# Nanobody variants against a peptidase S26 domain-containing protein

The starting design is a nanobody (VHH) modelled against a patch of strands and loops on a peptidase S26 domain-containing protein from Actinomycetota. Binding has not been measured, and every structure and outcome here is a computed prediction.

Target sequence: MQPLGRWPARRVLVRGPSMSPTLQHGDTVIAVRGAPREGDVVLVSWASRPRQLSVKRAVRPEPGGWHVRGDNRFGSTDSRELGPATVHAVVRWRLWPRPRRL

Starting nanobody: QVQLQESGGGLVQPGGSLRLSCAASGGTSDDYRMSWVRQAPGEGREWVSSITSFIDSTFYADSVKGRFTIARDNVKNTLYLLMDSLKSDDTAVYYCAKSSPLSAEDDYDHWGQGTQVTVSS

In silico complex, binder last:
């Protein structure tokens, strides 16, 4: 019997370009629970968009959470606009997507 | 492929209750966001409630807070919406939708066919 959606490791499909070139839309990554450190890639949410999760880079802790930024210098909605983010997980590994056969 | 099928709609009087179900089949075991979205005649779609598996959180539109409860049975792979204290403004077709937790809040990947809820005096 396999618990689905349980920690410590979870597969996450990256959406959007904000972590380019580090991660691309459609990349599969592995996220685990743990305390983030500066420079970690993290899975976060903001109070202003509580239903949407995002992958960003942890820059520094601050009151209310973490200041996080996308690696894409040309396009990232992140803490520069939204303020501190809540960190839910640390992204430990990047996997390449494979075609899936049904 | 994900298939979603709603049921449990019907006609009720104001103040009444209904329980909607959405049976999900297909797809992968990846984390999800599942939502109820409703559409009254001649109106746009209105988000009602969501649940995510990743952070185990539930969310409600202000218009339904305190009256509606979303829940999921992971064993039966079924999403529920318990609607209490129904009002005429709740009359709509209720859709079940599924998306990635990383999708924008109004971005839905899969939709059911809907179930009609009618609240009439």
């Amino acid at each position: 019997m396999q618990p689905l959606g349980r920690w410590p490791a979870r597969r996450v499909l990256v959406r959007g370009p904000s972590m380019s070139p580090t991660l691309q839309h459609g990349d599969t990554v592995i996220a685990v629970r743990g305390a983030p450190r500066e420079g970690d890639v993290v899975l976060v949410s903001w109070a202003s968009r509580p239903r949407q999760l995002s992958v960003k880079r942890a820059v520094r802790p601050e009151p209310g959470g973490w200041h996080v930024r996308g690696d894409n210098r040309f396009g990232s909605t992140d803490s520069r606009e939204l303020g501190p983010a809540t960190v839910h997980a640390v992204v430990r590994w990047r996997l390449w997507p494979r075609p899936r056969r049904l | 492929q994900v298939q979603l099928q709603e049921s449990g709609g019907g006609l009720v009087q104001p103040g009444g209750s209904l329980r909607l179900s959405c049976a999900a089949s297909g797809g992968t075991s990846d984390d999800y966001r599942m939502s109820w979205v409703r559409q009254a005649p001649g109106e746009g779609r209105e988000w009602v409630s969501s649940i995510t598996s990743f952070i185990d959180s539930t969310f409600y539109a202000d218009s339904v807070k305190g009256r509606f409860t979303i829940a999921r049975d992971n064993v039966k792979n079924t999403l529920y919406l318990l609607m209490d204290s129904l009002k005429s403004d709740d009359t709509a077709v209720y859709y079940c939708a599924k998306s990635s937790p990383l999708s924008a809040e109004d971005d839905y990947d899969h939709w059911g066919q809907g179930t009609q809820v009618t609240v009439s005096s």

Residues are numbered sequentially along each chain, not by an antibody scheme. In CDR3, binder Leu102 rests against target Val12, Arg15, Leu43 and Leu53, and binder Pro101 pairs its backbone with that of Leu53. Phe54 and Ile55 of CDR2 extend this hydrophobic contact toward target His88 and Ala89.

Target arginines border the patch. Arg10 forms a salt bridge with binder Asp31, and Arg15 makes polar contacts with binder Ser103 and Asp107. Target Arg51 is met by binder Arg33, Trp47, Phe59 and Glu105. Each trial changes the nanobody and is compared with the baseline, the best design up to that point.

1. Asp31Lys sharply reduces predicted binding. In the baseline, this CDR1 aspartate pairs with target Arg10, whereas the lysine variant has no reliable placement on the target. A positive charge beside the arginine probably turns attraction into repulsion. The starting design remains the baseline.

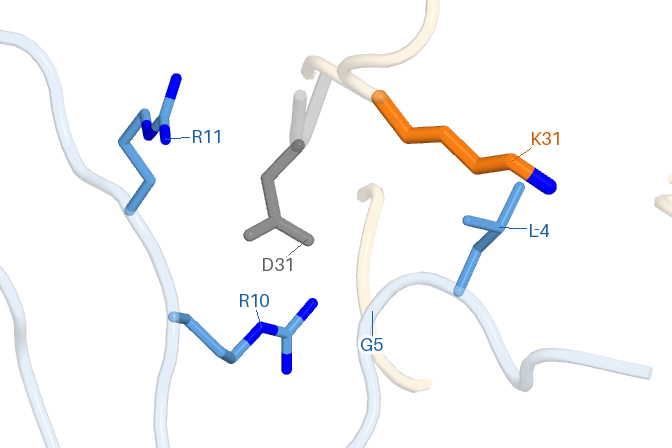
Asp31Lys is overlaid on the baseline pose near target Arg10 and Arg11, with the old side chain gray, the new one orange and target residues blue. In every panel, a dashed line is a polar contact in that particular model; some don't hold up in repeat predictions, and the text doesn't count them.

2. Ser50Tyr/Asp109Glu is predicted to destabilize the complex severely. Binder Ser50 in CDR2 only grazes target Arg51, as Asp109 in CDR3 does target Arg15, and the variant's pose is uncertain. The larger side chains may crowd the interface, but their effects cannot be separated. Neither is kept.

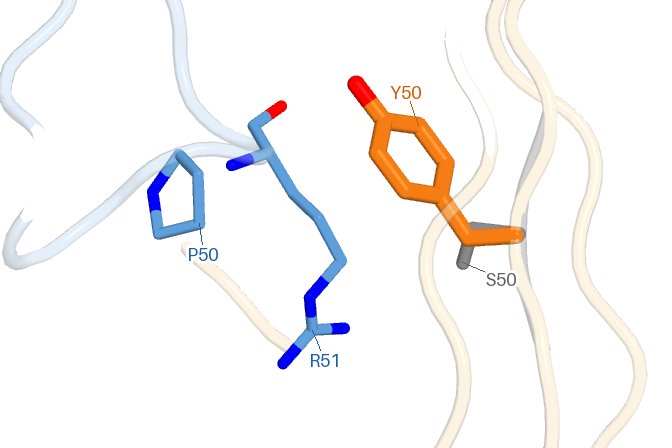
Ser50Tyr is overlaid on the baseline pose beside target Pro50 and Arg51.

3. With Leu102Ile, predicted binding is greatly reduced. The CDR3 leucine fits against target Val12, Arg15, Leu43 and Leu53, while its isomer yields no dependable complex. Both are similarly hydrophobic, so shape is the likely cause: isoleucine branches at the beta carbon, next to the backbone. Leu102 stays.

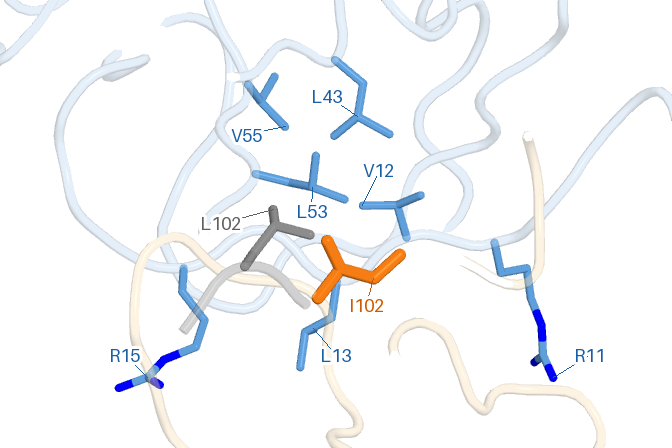
Leu102Ile is shown among target Val12, Arg15, Leu43, Leu53 and Val55.

4. Arg33Glu is predicted to impair binding heavily. The binder's CDR1 arginine donates a hydrogen bond to the backbone of target Arg51. Glutamate cannot do so and also reverses the charge, either of which could explain why the variant finds no clear position. The change is dropped.

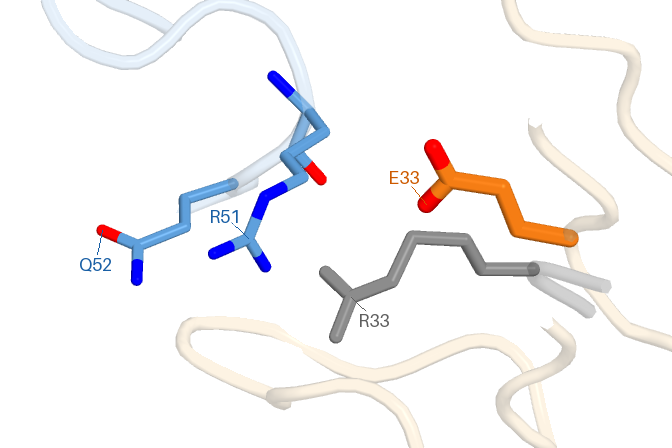
Binder Arg33Glu appears beside target Arg51 and Gln52.

5. Ser29Phe causes a large reduction in predicted binding and is set aside. Ser29 in CDR1 has no consistent contact with the target, yet the phenylalanine variant cannot be placed with confidence. The contacts do not explain this result.

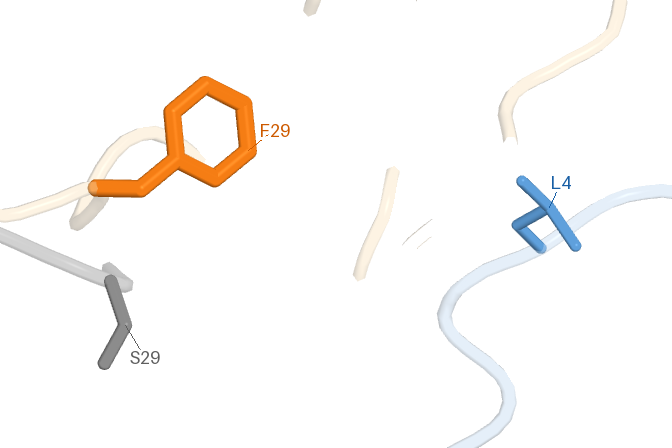
Ser29Phe is shown with target Leu4.

6. Asp30Leu/Phe54Leu is predicted to destabilize the complex strongly. Asp30 in CDR1 merely brushes target Arg11, whereas Phe54 in CDR2 lies against target Arg10, Leu43, Leu53 and Ala89. No trustworthy contacts emerge for the two leucines. Loss of the broad aromatic ring is a plausible cause, though neither change is tested alone. Both are discarded.

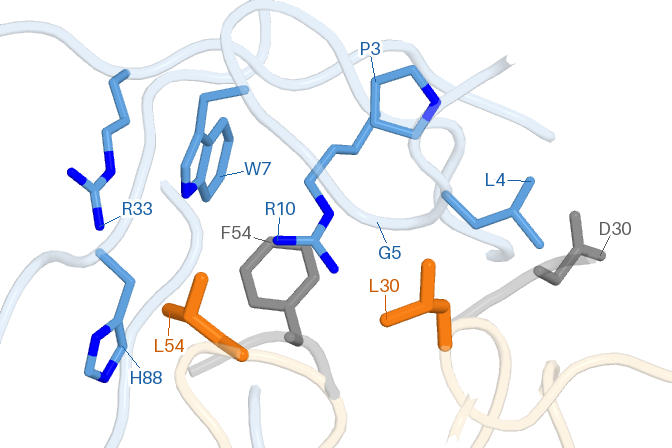
Asp30Leu/Phe54Leu is superimposed on the baseline pose, with target Leu4, Trp7, Arg10, Arg33 and His88.

7. For Ser103Gly, predicted binding is much reduced. The CDR3 serine hydrogen-bonds to target Arg15, and the glycine variant has no well-defined binding mode. Glycine removes the beta carbon as well as the hydroxyl, so it may leave the loop too flexible to present its neighbors properly. The baseline stands.

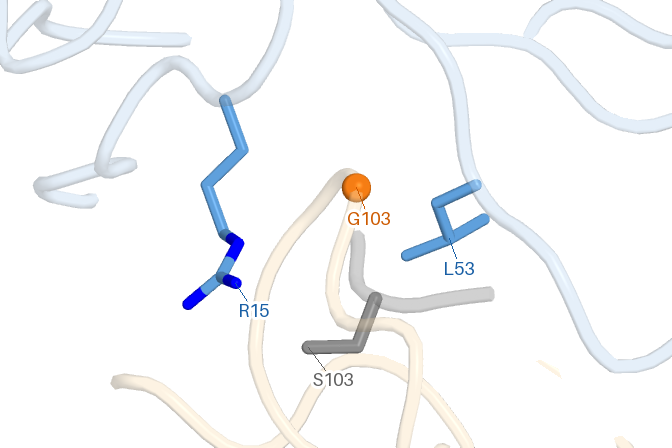
Ser103Gly is drawn with target Arg15 and Leu53.

8. Pro101Val/Ser103Asn is predicted to impair binding severely. In the baseline CDR3, Pro101 sits against target Leu53 and shares a backbone hydrogen bond with it, while Ser103 bonds to target Arg15. The variant's interface is unresolved. Losing the proline ring could loosen the backbone pairing, but the asparagine may also contribute. Neither carries forward.

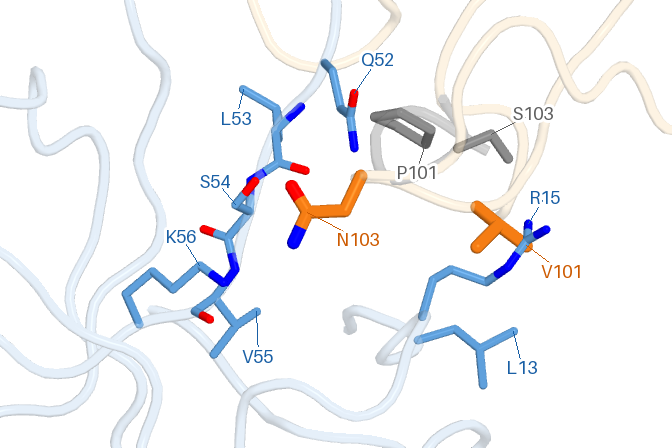
Pro101Val/Ser103Asn is laid onto the baseline pose near target Arg15, Gln52 and Leu53.

9. Arg33Gln greatly reduces predicted binding. The baseline's hydrogen bond to the backbone of target Arg51 gives way to an uncertain pose. Glutamine is neutral and can donate hydrogen bonds, which suggests that this CDR1 position needs arginine's reach or positive charge. The binder keeps Arg33.

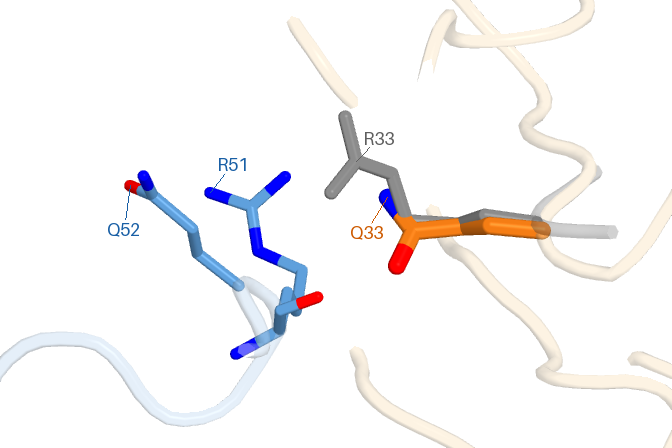
Binder Arg33Gln is overlaid on the baseline pose next to target Arg51 and Gln52.

10. With Glu105Arg, the complex is predicted to be strongly destabilized. This CDR3 glutamate lies along target Arg49 and Arg51, engaging the latter through a salt bridge and a hydrogen bond to its backbone. The variant has no convincing fit, probably because those arginines repel an added one. Glu105 is retained.

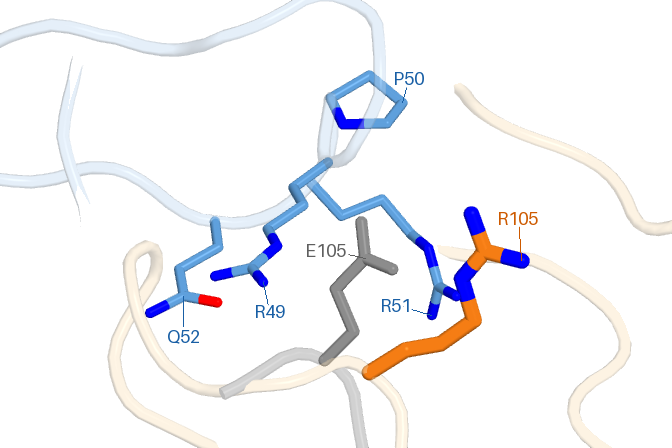
Glu105Arg is superimposed on the baseline pose by target Arg49, Pro50, Arg51 and Gln52.

11. Leu102Val is predicted to impair binding greatly and is not adopted. Leucine's contacts with target Val12, Arg15, Leu43 and Leu53 have no reliable counterpart in the variant. Valine is shorter and, like isoleucine, beta-branched, supporting the inference that this site disfavors bulk close to the CDR3 backbone.

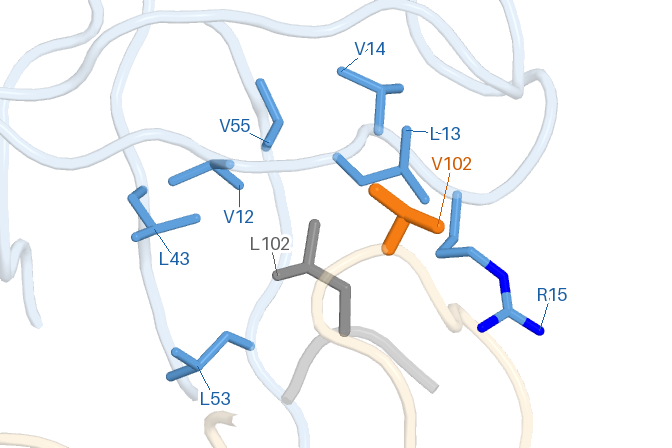
Leu102Val is laid onto the baseline pose among target Val12, Arg15, Leu43 and Leu53.

12. After Ser29Val, predicted binding is sharply reduced, so the serine stays. It has no lasting target contact to lose, and the valine variant's placement is doubtful. The contacts again offer no explanation, though a small polar residue may help CDR1 hold its shape.

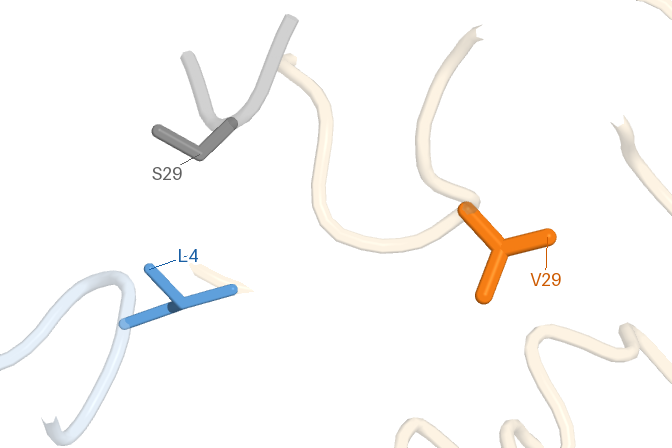
Ser29Val is overlaid on the baseline pose with target Leu4.

13. Arg33Asp is predicted to destabilize the complex severely. Short, acidic aspartate cannot reproduce arginine's hydrogen bond to the backbone of target Arg51, and no credible pose results. Together with glutamate and glutamine, it points to a need for a long, positively charged donor here. The starting design is still the baseline.

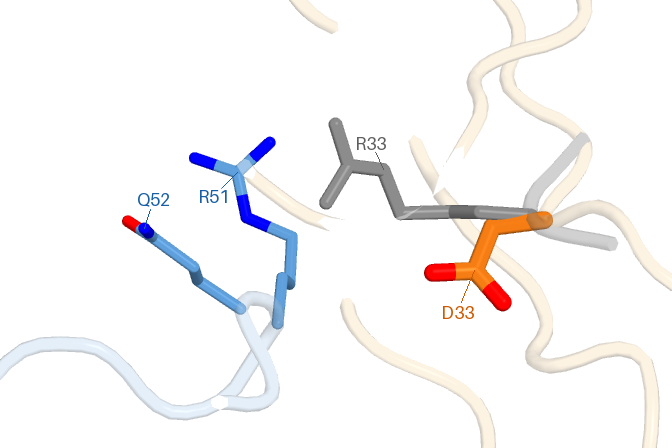
Binder Arg33Asp is superimposed on the baseline pose near target Arg51 and Gln52.

14. Leu102Tyr/Ser103Asn leaves predicted binding essentially unchanged. Binder Tyr102 keeps leucine's packing partners and adds a hydrogen bond from its backbone to target Gln52. Asn103 only skims target Arg15 and Gln52, and Arg15 loses both the serine's hydrogen bond and its salt bridge to binder Asp107. Gains and losses may cancel, and the baseline is not replaced.

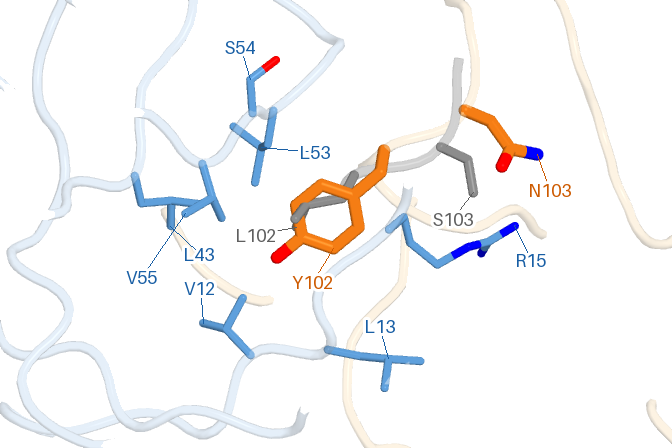
Leu102Tyr/Ser103Asn is shown with target Val12, Arg15, Leu43 and Leu53.

15. Phe59Met/Leu102Met is predicted to improve binding. Met59 in CDR2 touches target Pro50 and Arg51, as phenylalanine does. Met102 in CDR3 keeps target Arg15 and Leu53, trades Val12 and Leu43 for Val14 and Val55, and bonds through its backbone to Gln52. Binder Asp31 exchanges its salt bridge with target Arg10 for a hydrogen bond to the backbone of target Leu13. A flexible, unbranched chain at position 102 may fit the hydrophobic surface better, although this trial alone cannot assign credit. Both changes enter the baseline.

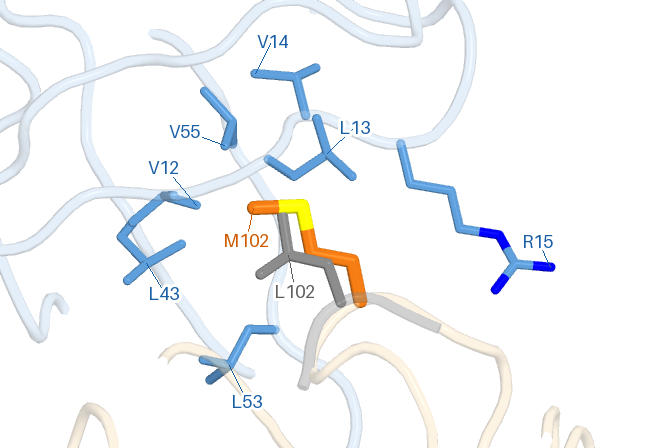
Leu102Met is drawn among target Val12, Val14, Arg15, Leu43, Leu53 and Val55.

16. With Met59Phe, predicted binding is improved, giving a new baseline. Either residue contacts target Pro50 and Arg51, but the flat ring may cover them better. The backbone of binder Ser53 also gains a hydrogen bond to target Arg10. The design now differs from the start only by Leu102Met, which isolates that change as favorable.

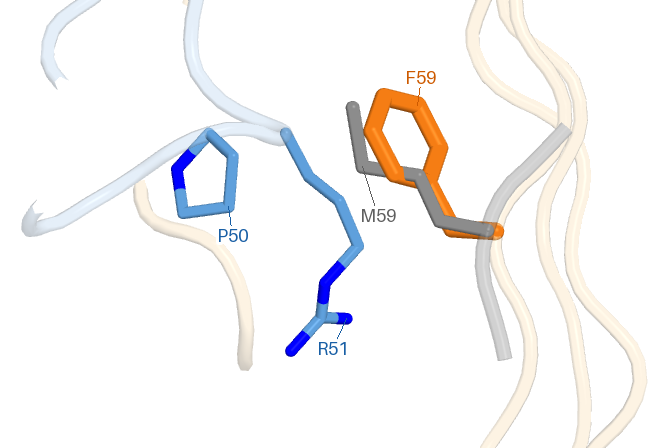
Met59Phe appears beside target Pro50 and Arg51.

17. Ser103Ala is predicted to stabilize the complex and is carried forward. The serine's hydrogen bond to target Arg15 is lost, leaving only light contact with Arg15 and Gln52. In CDR2, Thr52 gains a hydrogen bond to the backbone of target Arg51, and the Phe54 backbone gains one to target Arg33, while Ser53 loses its bond to target Arg10. The hydroxyl thus appears dispensable, at least alongside Met102. Alanine may restrain the loop more than glycine does while letting the nanobody settle a little differently.

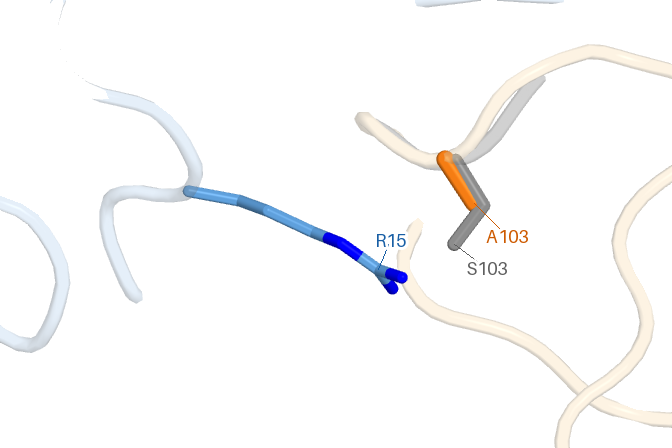
Ser103Ala is shown next to target Arg15.

18. Thr52Trp reduces predicted binding. The CDR2 tryptophan preserves the hydrogen bond to the backbone of target Arg51 and adds packing against Arg51, Leu53 and His88. The backbone of binder Glu105 also gains a bond to Arg51. However, target Arg33 loses its hydrogen bond with binder Phe54 and its salt bridge with binder Asp56, and binder Ile55 leaves target Leu53. The large ring seems to displace its neighbors, so Thr52 stays.

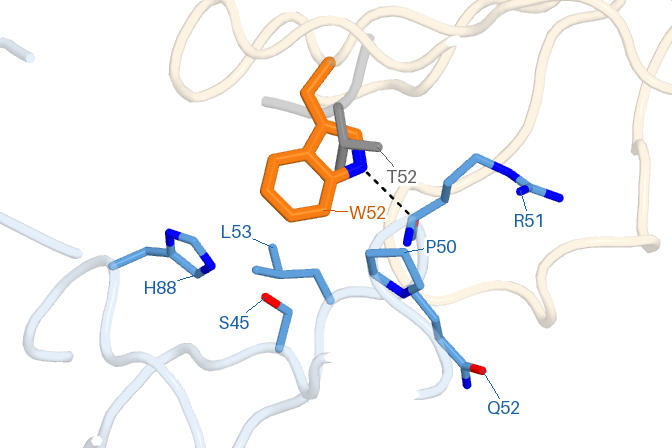
Thr52Trp is drawn with target Pro50, Arg51, Leu53 and His88.

The best design overall comes from trial 17 and carries Leu102Met/Ser103Ala. Its predicted binding is greatly improved over the start, and its interface is modelled with confidence.

Final nanobody: QVQLQESGGGLVQPGGSLRLSCAASGGTSDDYRMSWVRQAPGEGREWVSSITSFIDSTFYADSVKGRFTIARDNVKNTLYLLMDSLKSDDTAVYYCAKSSPMAAEDDYDHWGQGTQVTVSS

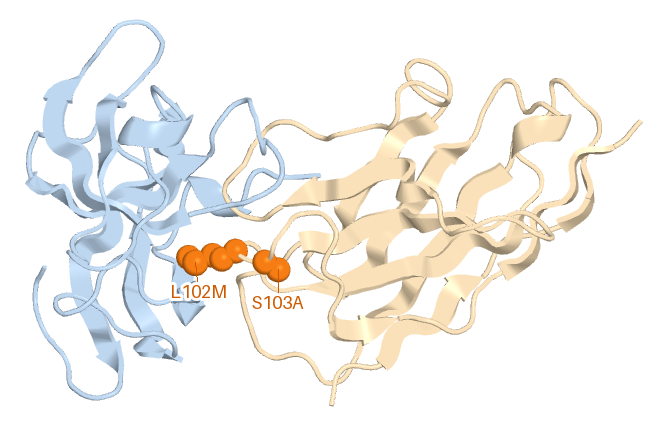
The whole final complex is shown with the target pale blue, the binder pale orange and the side chains changed by Leu102Met/Ser103Ala as orange spheres.

The predictions favor a binder that covers the hydrophobic surface around target Leu53, here with Phe54, Ile55, Pro101 and Met102. Position 102 does best with unbranched methionine, which reaches target Val14 and Val55, and next to it alanine is preferred to serine at 103. At binder position 59, phenylalanine suits target Pro50 and Arg51 better than methionine does.

Around that core, the models favor acidic side chains facing the target's arginines: binder Glu105 at target Arg51, Asp107 and Asp109 at target Arg15, and Asp56 at target Arg33. They also favor hydrogen bonds to the target backbone, from binder Arg33 and Thr52 to target Arg51 and from binder Asp31 to target Leu13.

On the binder, the predictions argue against positive charge at 31 or 105, shorter neutral or acidic residues at 33, beta-branching at 102, glycine at 103 and tryptophan at 52. They also disfavor hydrophobic replacements for Ser29, even though it makes no regular contact with the target.